# Designing a minibinder against the YybR regulator, one replacement at a time

The target is a putative HTH-type transcriptional regulator, YybR, from Rhodobacterales.

Target sequence: MVKDTNLEGELKEDKDNPCPVRQVLSRATGKWHILIMLVLMDGPQRFNALRRSIGDVTQRVLTENLRSLERDGYLTRDVNPGPPVAVSYALTPLGEELARELRSLAGWAKRNLPSVEAAREAFDGRG

The binder is an 88-residue helical minibinder.

Starting binder sequence: HLREEMMRQQEQEERNFLEFLDEFYAGPAYEYMSDADKEKLDALAEEIESLLAEMKAAAEAGDAKAFEELTARYKEAWQQVYEIIKAQ

The structures and the changes in binding described here are expected from a structure prediction model, not measured, and may not reflect real binding.

The site on the target has three parts. Arg46, Phe47 and Asn48 form one edge. A helix offers Gln59, Arg60, Thr63, Glu64 and Arg67. Beside them, two strands carry Arg77, Val79 and Val87, joined by a loop rich in proline and valine: Pro81, Pro83, Pro84 and Val85.

In the starting model, binder helix 1 faces Arg46 and the loop, with Glu19 and Glu23 near the arginine and Phe20 on Val85. Helix 2 lies along the target's helix. Helix 4 brings Trp78, Val81, Tyr82 and Ile85 to the loop and strands. Each mutant below was built on the parent sequence, meaning the best design so far.

## Tyr32→Trp

Tyr32, on binder helix 2, rested against the target's Thr63 and Arg67. The replacement swapped one aromatic ring for a larger one.

The mutant was predicted to bind about as well as the parent sequence, which stayed unchanged. Trp32 kept both contacts, while binder Glu23 lost its hydrogen bond to the target's Asn48. The similar result probably reflects how alike the two flat, aromatic side chains are.

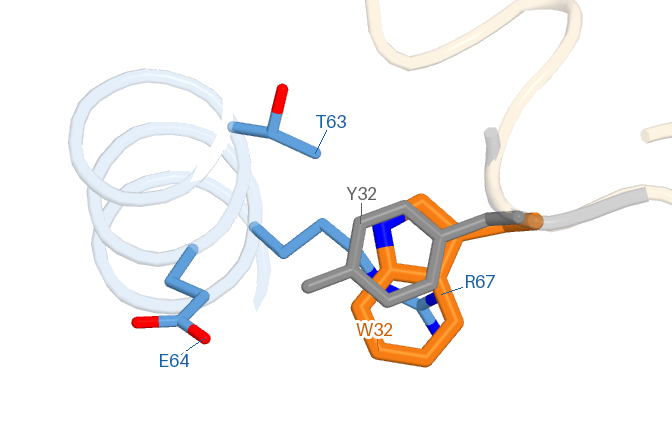
Tyr32→Trp in close-up beside the target's Thr63, Glu64 and Arg67, with the old side chain gray, the new one orange and the target's residues blue. These views use one predicted model apiece and draw its polar contacts as dashes; only those that persist from model to model count as bonds in the text.

## Phe20→Asn, Glu23→Arg, Ile85→Leu and Lys86→Glu

Phe20 packed against the target's Val85. Glu23 formed a salt bridge with Arg46 and a hydrogen bond with Asn48. On helix 4, Ile85 sat against Val79 and Val85, its backbone hydrogen-bonded to Arg77, and Lys86 made slight contact with Arg77 and Val79.

This mutant was expected to have much lower affinity, and the parent sequence was kept. The model could not place it on the target with confidence, so there are no new contacts to read. Asn20 is polar where Phe20 had met a greasy valine, which may have hurt, but the four changes cannot be separated.

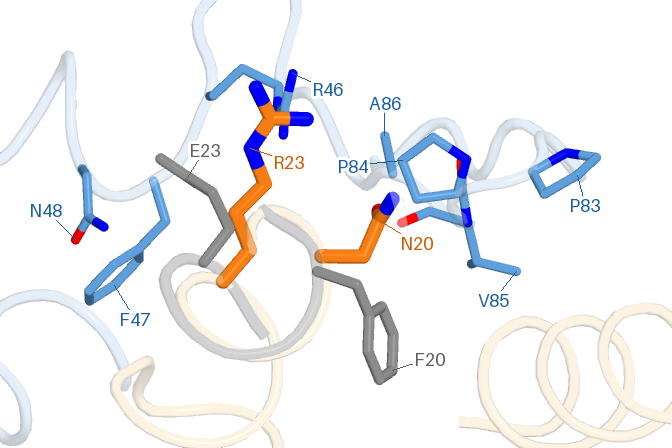
Glu23→Arg and Phe20→Asn laid onto the earlier design's pose, near the target's Arg46, Phe47, Asn48 and Val85.

## Glu23→Arg and Glu31→Val

Here Glu23 again became arginine, giving up its salt bridge with the target's Arg46. On helix 2, Glu31 had a salt bridge with the target's Arg60, which valine cannot form.

Binding was predicted to be far weaker, with no reliable placement, and neither replacement was carried forward. A likely reason is charge: both edits removed a negative side chain facing a target arginine, and one put a positive chain there instead. Which mattered more is unknown.

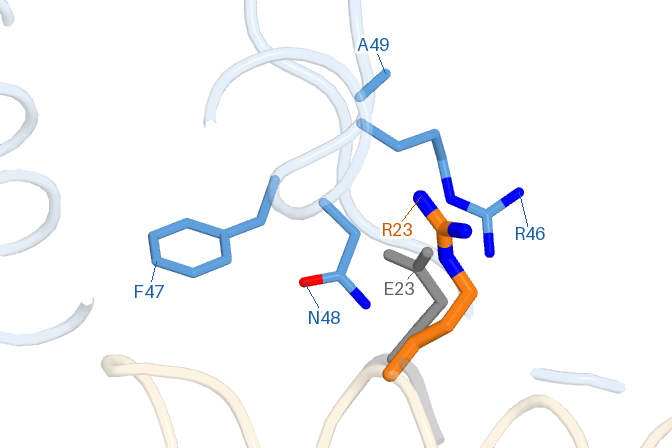
Glu23→Arg laid onto the earlier design's pose, near the target's Arg46, Phe47, Asn48 and Ala49.

## Asn16→Tyr, Gly27→Asn, Tyr32→Glu and Tyr82→His

Asn16 lay against the target's Pro84. Gly27, in the loop between helices 1 and 2, only grazed Phe47 and Gln59. Tyr32 covered Thr63 and Arg67, and Tyr82 on helix 4 covered Val79, Asn80 and Pro81.

The model predicted much worse binding and gave no trustworthy pose, so the parent sequence stood. Histidine is smaller than tyrosine and may cover Pro81 and its neighbors less fully. That is only one candidate among four changes.

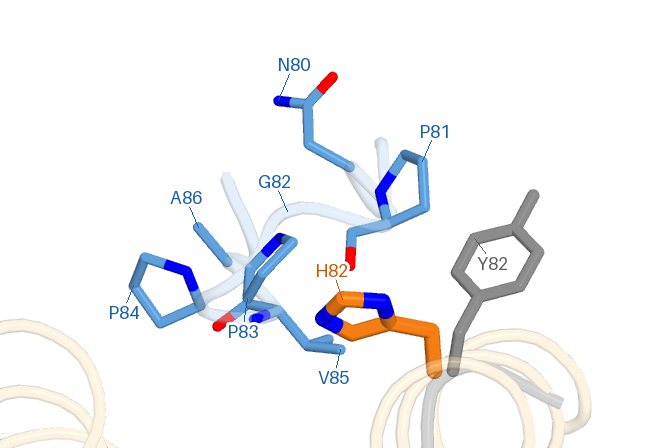
Tyr82→His laid onto the earlier design's pose, near the target's Asn80, Pro81, Pro83 and Val85.

## Glu13→Asp, Glu19→Arg, Glu23→Leu and Ile85→Leu

Glu13 made slight contact with the target's Pro83. Glu19 and Glu23 both formed salt bridges with Arg46, and Glu23 also bonded to Asn48. Ile85 packed on Val79 and Val85.

A large loss of affinity was expected, again without a dependable pose, and the parent sequence did not change. Together the edits took away both negative partners of Arg46 and added a positive chain nearby, a plausible cause. The part played by Leu85 cannot be told.

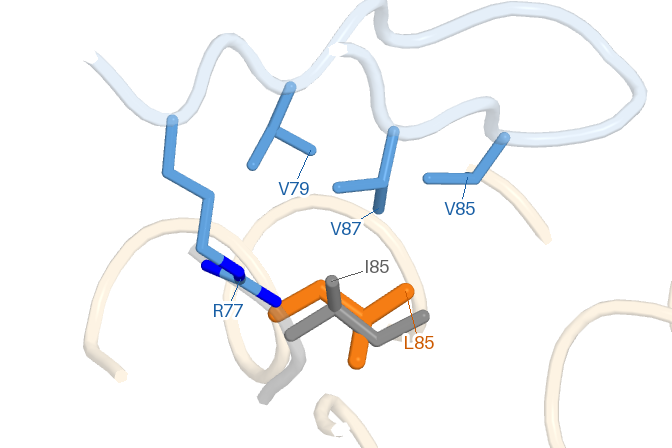
Ile85→Leu in close-up with the target's Arg77, Val79, Val85 and Val87.

## Gly27→Val

This replacement put a branched, greasy side chain in the loop where Gly27 had only brushed the target's Phe47 and Gln59.

The mutant was predicted to bind neither clearly better nor clearly worse, and glycine stayed. Val27 now packed on Phe47, but Glu23 lost its hydrogen bond to Asn48. The gain and the loss may have roughly cancelled.

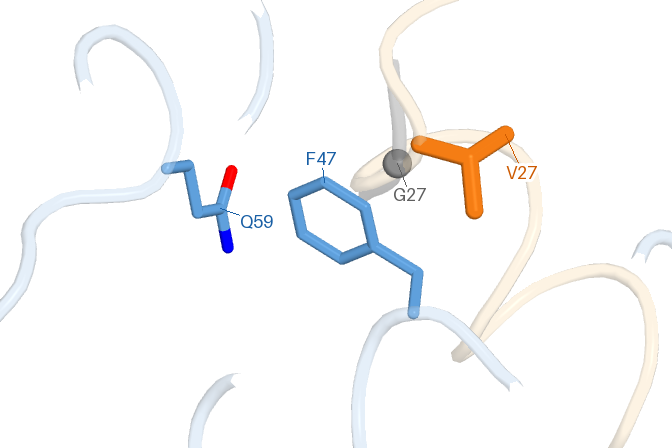
Gly27→Val in close-up with the target's Phe47 and Gln59.

## Glu19→Gln and Lys86→Glu

Glu19 held the target's Arg46 through a salt bridge. Lys86, near the end of helix 4, had slight contact with Arg77 and Val79.

The pair was predicted to diminish binding greatly, the pose was uncertain, and both edits were dropped. Gln19 has no charge to offer Arg46, which may be part of the answer. The contacts do not explain why Glu86, of opposite charge to nearby Arg77, would do harm.

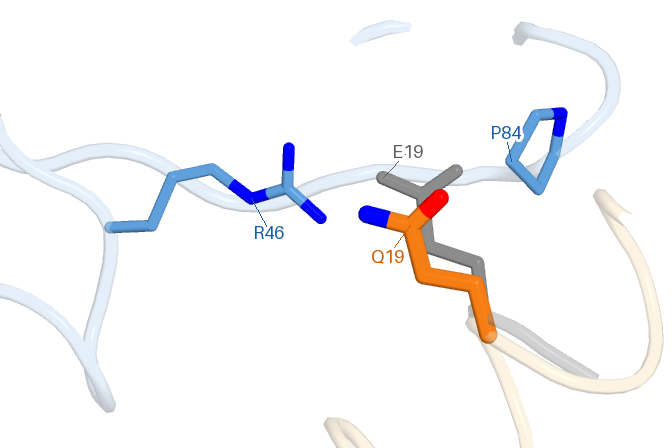
Glu19→Gln laid onto the earlier design's pose, near the target's Arg46 and Pro84.

## Ala29→Asp

Ala29, on binder helix 2, was close to the target's Arg77 but hardly met it. The replacement added a short, negative side chain.

The mutant was predicted to bind better, and Asp29 entered the parent sequence. Asp29 formed a salt bridge with Arg77, and binder Ala26 came to rest on Phe47. Opposite charges at short range are the likely reason, and no other edit shares the credit.

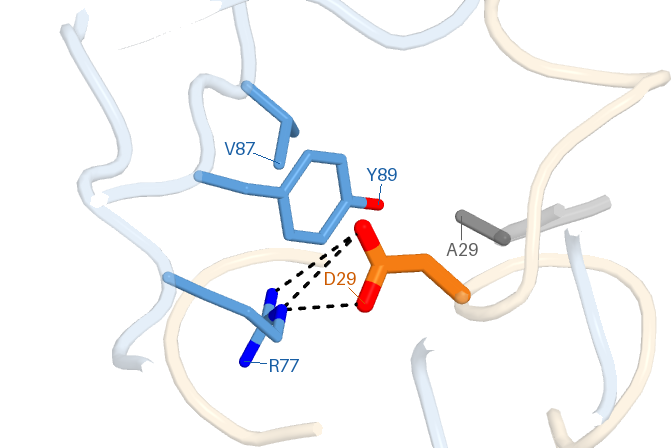
Ala29→Asp in close-up with the target's Arg77, Val87 and Tyr89.

## Glu23→Gln

In the new parent sequence, Glu23 kept its salt bridge with the target's Arg46, and its side chain hydrogen-bonded to the backbone of Phe47 and Asn48. Glutamine has nearly the same size but no charge.

Predicted affinity was about level, and glutamate was retained. Gln23 hydrogen-bonded to Arg46, and binder Glu31 gained a hydrogen bond to Gln59, while Ala26 lost its packing on Phe47. Being polar may be enough for a side chain here.

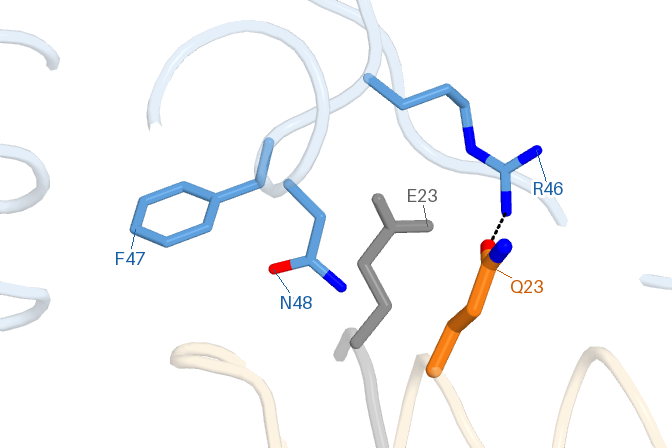
Glu23→Gln in close-up with the target's Arg46, Phe47 and Asn48.

## Trp78→Glu

Trp78, on helix 4, spread over the target's Pro83, Pro84 and Val85. Glutamate is smaller, charged and has no ring.

This mutant was expected to reduce affinity, and tryptophan stayed. Glu78 touched only Pro83. The prolines and valine offer a greasy surface that suits a broad aromatic ring better than a charge, which probably accounts for the loss.

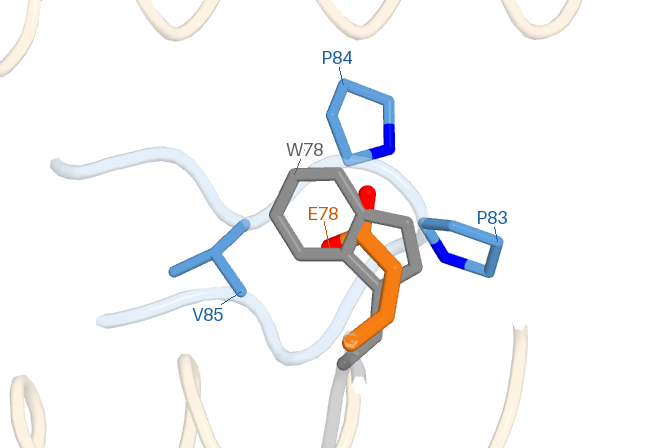
Trp78→Glu in close-up with the target's Pro83, Pro84 and Val85.

## Glu19→Arg, Glu23→Leu, Ala26→Val and Gly27→Ile

Glu19 now had only light contact with the target's Arg46, while Glu23 kept its salt bridge and hydrogen bonds. Ala26 packed on Phe47 and Gln59, its backbone hydrogen-bonded to Thr63. Gly27 lightly met Phe47 and Thr63.

Binding was predicted to be much worse, and all four edits were left behind. Arg19 had no lasting contact, and Leu23 had only faint ones with Arg46 and Asn48. The backbone of Val26 bonded to Gln59 instead, Ile27 just reached Gln59, and binder Tyr74 left Pro83. Losing Glu23's polar contacts may have contributed, but the set cannot be untangled.

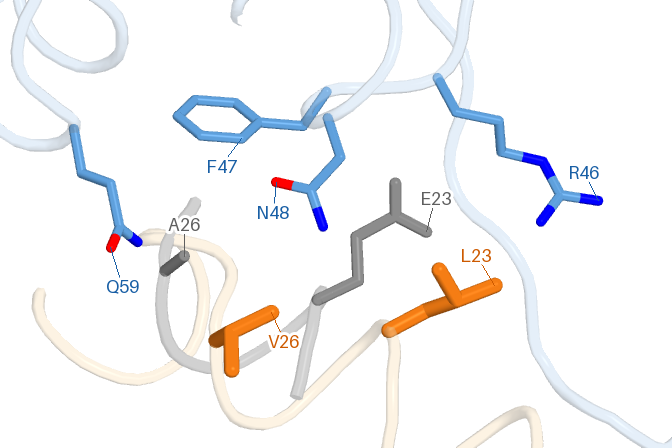
Glu23→Leu and Ala26→Val in close-up with the target's Arg46, Phe47, Asn48 and Gln59.

## Gln88→Asp

Gln88, the binder's last residue, made slight contact with the target's Arg77. Aspartate brought a negative charge to the same spot.

The mutant was predicted to bind worse, so Gln88 remained. Asp88 touched Arg77 as lightly as before. Glu31 gained a hydrogen bond to Gln59, and Ala26 lost its packing on Phe47. These contacts do not clearly explain the result, since a negative charge near an arginine would normally be welcome.

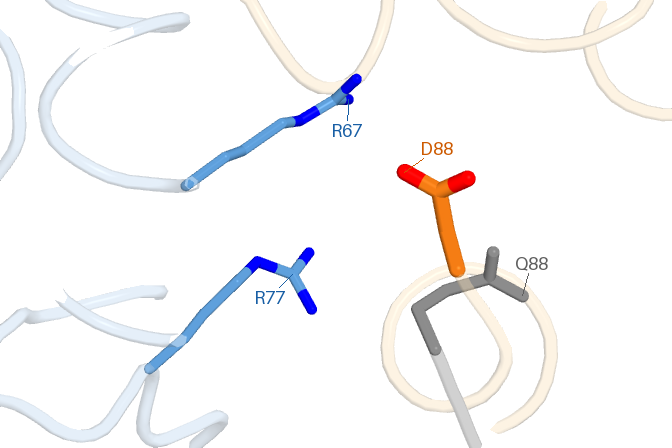
Gln88→Asp in close-up with the target's Arg67 and Arg77.

## Gly27→Lys and Val81→Leu

Gly27 lightly touched the target's Phe47 and Thr63, and Val81 on helix 4 packed on Val85. Both replacements were larger.

Together they were expected to lower affinity, and neither was kept. Lys27 hydrogen-bonded to Gln59, Leu81 still covered Val85, and Asn16 reached Pro83. Against that, Glu23 lost its hydrogen bonds to the backbone of Phe47 and Asn48, and Ala26 its packing on Phe47. Those losses may outweigh the gains.

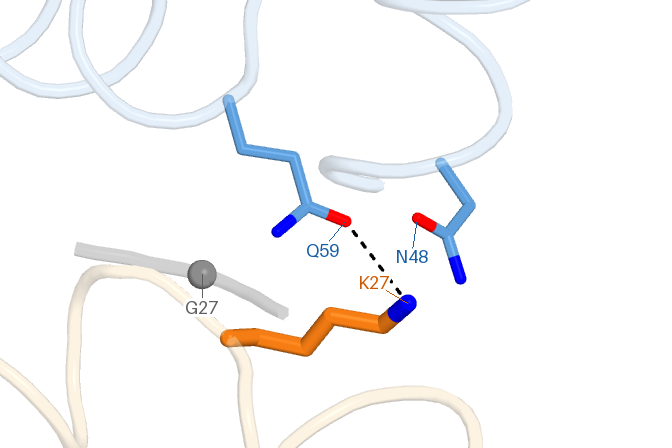
Gly27→Lys, with the old binder laid onto the new pose, near the target's Asn48 and Gln59.

## Phe20→Met, Tyr32→Phe, Tyr82→Leu and Gln88→Ala

Phe20 sat on the target's Val85, Tyr32 on Arg67, and Tyr82 on Val79, Asn80 and Pro81. Gln88 grazed Arg77.

A severe drop in binding was predicted, with no pose to rely on, and the parent sequence held. Two of the edits removed aromatic rings, and Leu82 in particular may be a poorer match for Pro81. The combination leaves the cause open.

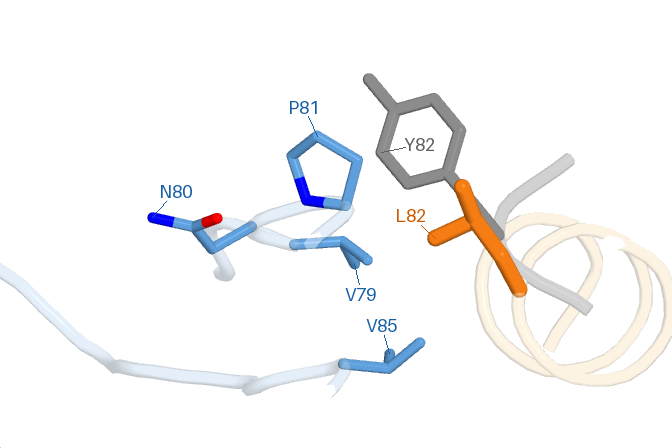
Tyr82→Leu in close-up with the target's Val79, Asn80, Pro81 and Val85.

## Ile85→Trp

Ile85 packed on the target's Val79 and Val85, with its backbone hydrogen-bonded to Arg77. Tryptophan is far bulkier.

The mutant was predicted to bind much worse, and isoleucine stayed. Yet Trp85 kept every one of those contacts and added Val87, while binder Pro28 gained packing on Arg67. The contacts alone do not explain the loss; the ring may simply be too large for the space.

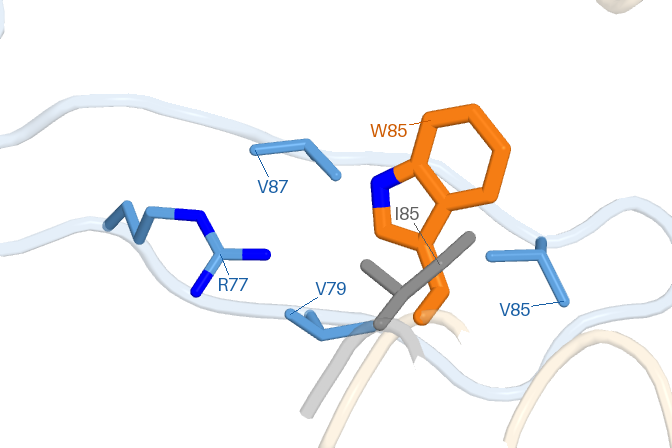
Ile85→Trp in close-up with the target's Arg77, Val79, Val85 and Val87.

## Phe20→Tyr and Ala36→Glu

Phe20 packed on the target's Val85. Tyrosine keeps the ring and adds a hydroxyl. Ala36, on helix 3, had no lasting contact with the target.

The pair was predicted to boost binding, and both edits joined the parent sequence. Tyr20 touched Pro84 and Val85 only lightly, Glu36 stayed clear of the target, and binder Phe24 settled on Val87. These contacts give no firm reason for the gain, nor do they show which edit earned it.

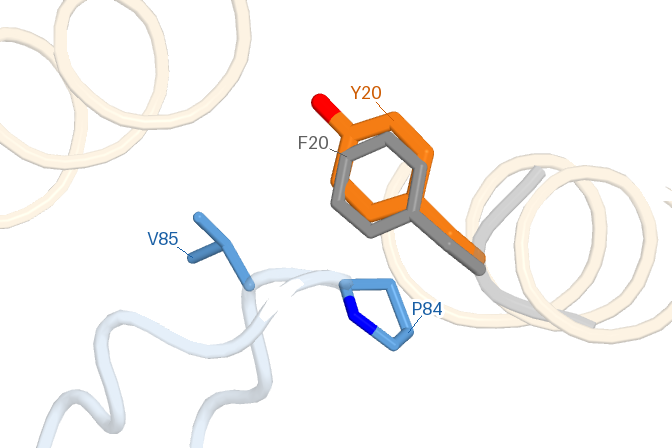
Phe20→Tyr in close-up with the target's Pro84 and Val85.

## Asn16→Leu, Phe24→Leu, Glu31→Lys and Val81→Ile

Asn16 lay on the target's Pro84, Phe24 on Val87, Glu31 on Thr63 and Val81 on Val85. Three of the replacements were greasy, and the fourth reversed a charge.

The mutant was predicted to bind better, and all four were carried forward. Leu16 and Ile81 kept their contacts, and Leu24 moved to Val85. Lys31 stayed on Thr63 and gained a salt bridge with Glu64. Tyr20 now hydrogen-bonded to Arg46 and packed on it and Pro84. In exchange, binder Asp22 lost a hydrogen bond to Asn48, and Pro28 left Phe47 and Tyr89. The opposite charges of Lys31 and Glu64 may have helped, but the credit belongs to the set.

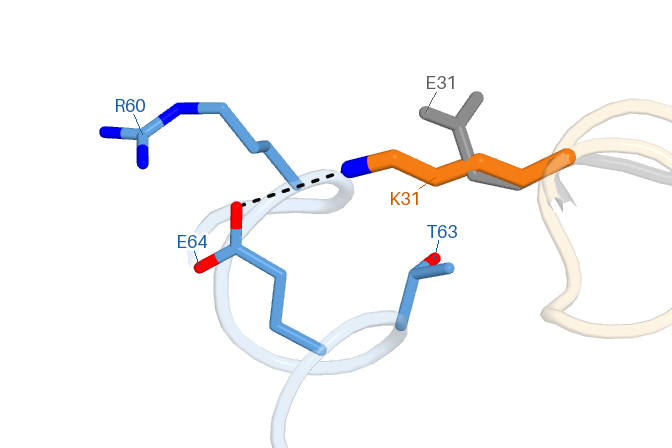
Glu31→Lys in close-up with the target's Arg60, Thr63 and Glu64.

## Tyr20→Phe, Glu23→Pro, Ala26→Gly and Gln88→His

Tyr20 hydrogen-bonded to the target's Arg46 and packed on Arg46, Pro84 and Ala86. Glu23 kept its salt bridge with Arg46, Ala26 lay on Phe47 and Gln59, and Gln88 grazed Arg77.

Affinity was expected to fall sharply, the pose was lost, and the parent sequence was kept. Proline tends to break helices, so Pro23 may have disturbed helix 1, though the other three edits could also have contributed.

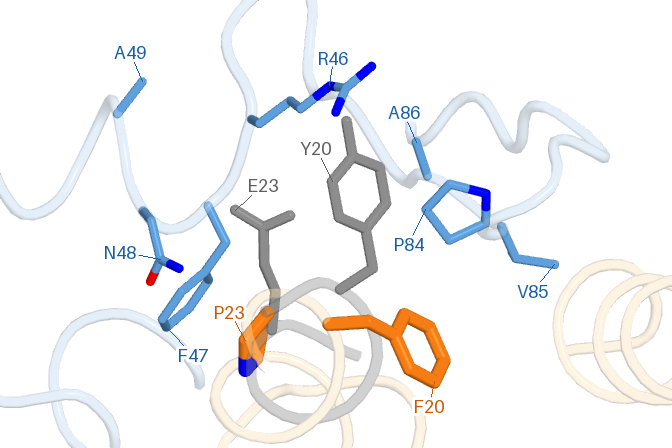
Glu23→Pro and Tyr20→Phe laid onto the earlier design's pose, near the target's Arg46, Asn48, Pro84 and Ala86.

## Leu24→Phe, Asp29→Glu, Tyr74→Arg and Tyr82→Arg

Leu24 packed on the target's Val85, and Asp29 held Arg77 by a salt bridge. On helix 4, Tyr74 covered Pro83, and Tyr82 covered Val79, Asn80 and Pro81.

This mutant was predicted to bind far worse, with no confident placement, and none of its edits were adopted. Swapping two aromatic rings beside prolines for charged chains is a likely problem, but not a proven one.

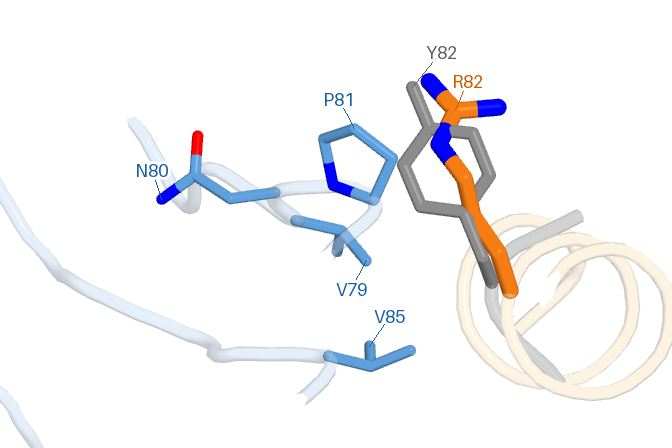
Tyr82→Arg laid onto the earlier design's pose, near the target's Val79, Asn80, Pro81 and Val85.

## The overall best sequence

The best design is the parent sequence left standing, with Leu16, Tyr20, Leu24, Asp29, Lys31, Glu36 and Ile81 in place of the starting residues. It is predicted to bind much better than the starting design.

Best binder sequence: HLREEMMRQQEQEERLFLEYLDELYAGPDYKYMSDEDKEKLDALAEEIESLLAEMKAAAEAGDAKAFEELTARYKEAWQQIYEIIKAQ

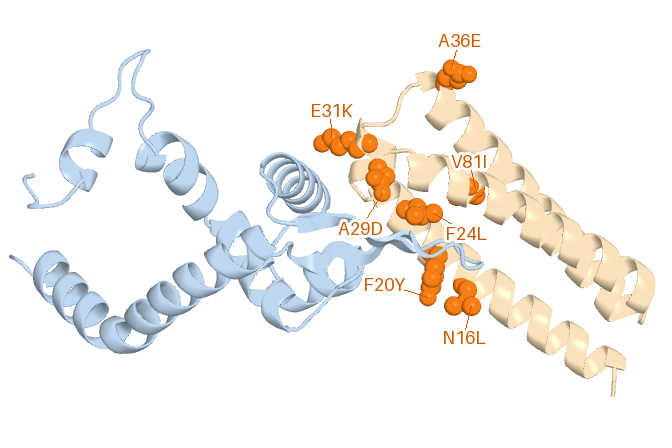
The whole final complex, with the target pale blue, the binder pale orange and the side chains that differ from the start as orange spheres.

## What this target wants from a binder

The predictions favor a greasy, partly aromatic surface against the target's loop from Pro81 to Val85. Trp78 has the clearest support, since glutamate alone weakened predicted binding there. Tyr82 and Tyr74 seem to want their rings, though their replacements were tested only in groups. Position 85 favors isoleucine: tryptophan alone was much worse, and leucine appeared only in failing sets. Leucine at 16 and 24 and isoleucine at 81 came in with a successful set, so their separate worth is unknown.

Charge matters at the edges. Asp29 facing the target's Arg77 is the best-supported gain. Near Arg46, the predictions favor a polar side chain at 23, where glutamine alone did about as well as glutamate; arginine, leucine and proline appeared there only in much weaker combinations. Glu19 is best left alone on similar, unseparated evidence. Lys31 suits the target's Glu64, and Tyr20 can reach Arg46, but both arrived with other edits.

Position 32 accepts tyrosine or tryptophan, and position 27 tolerates valine without gaining from it. What to avoid is a charge in place of Trp78, excess bulk at 85 and aspartate at 88, even though the contacts do not explain that last result.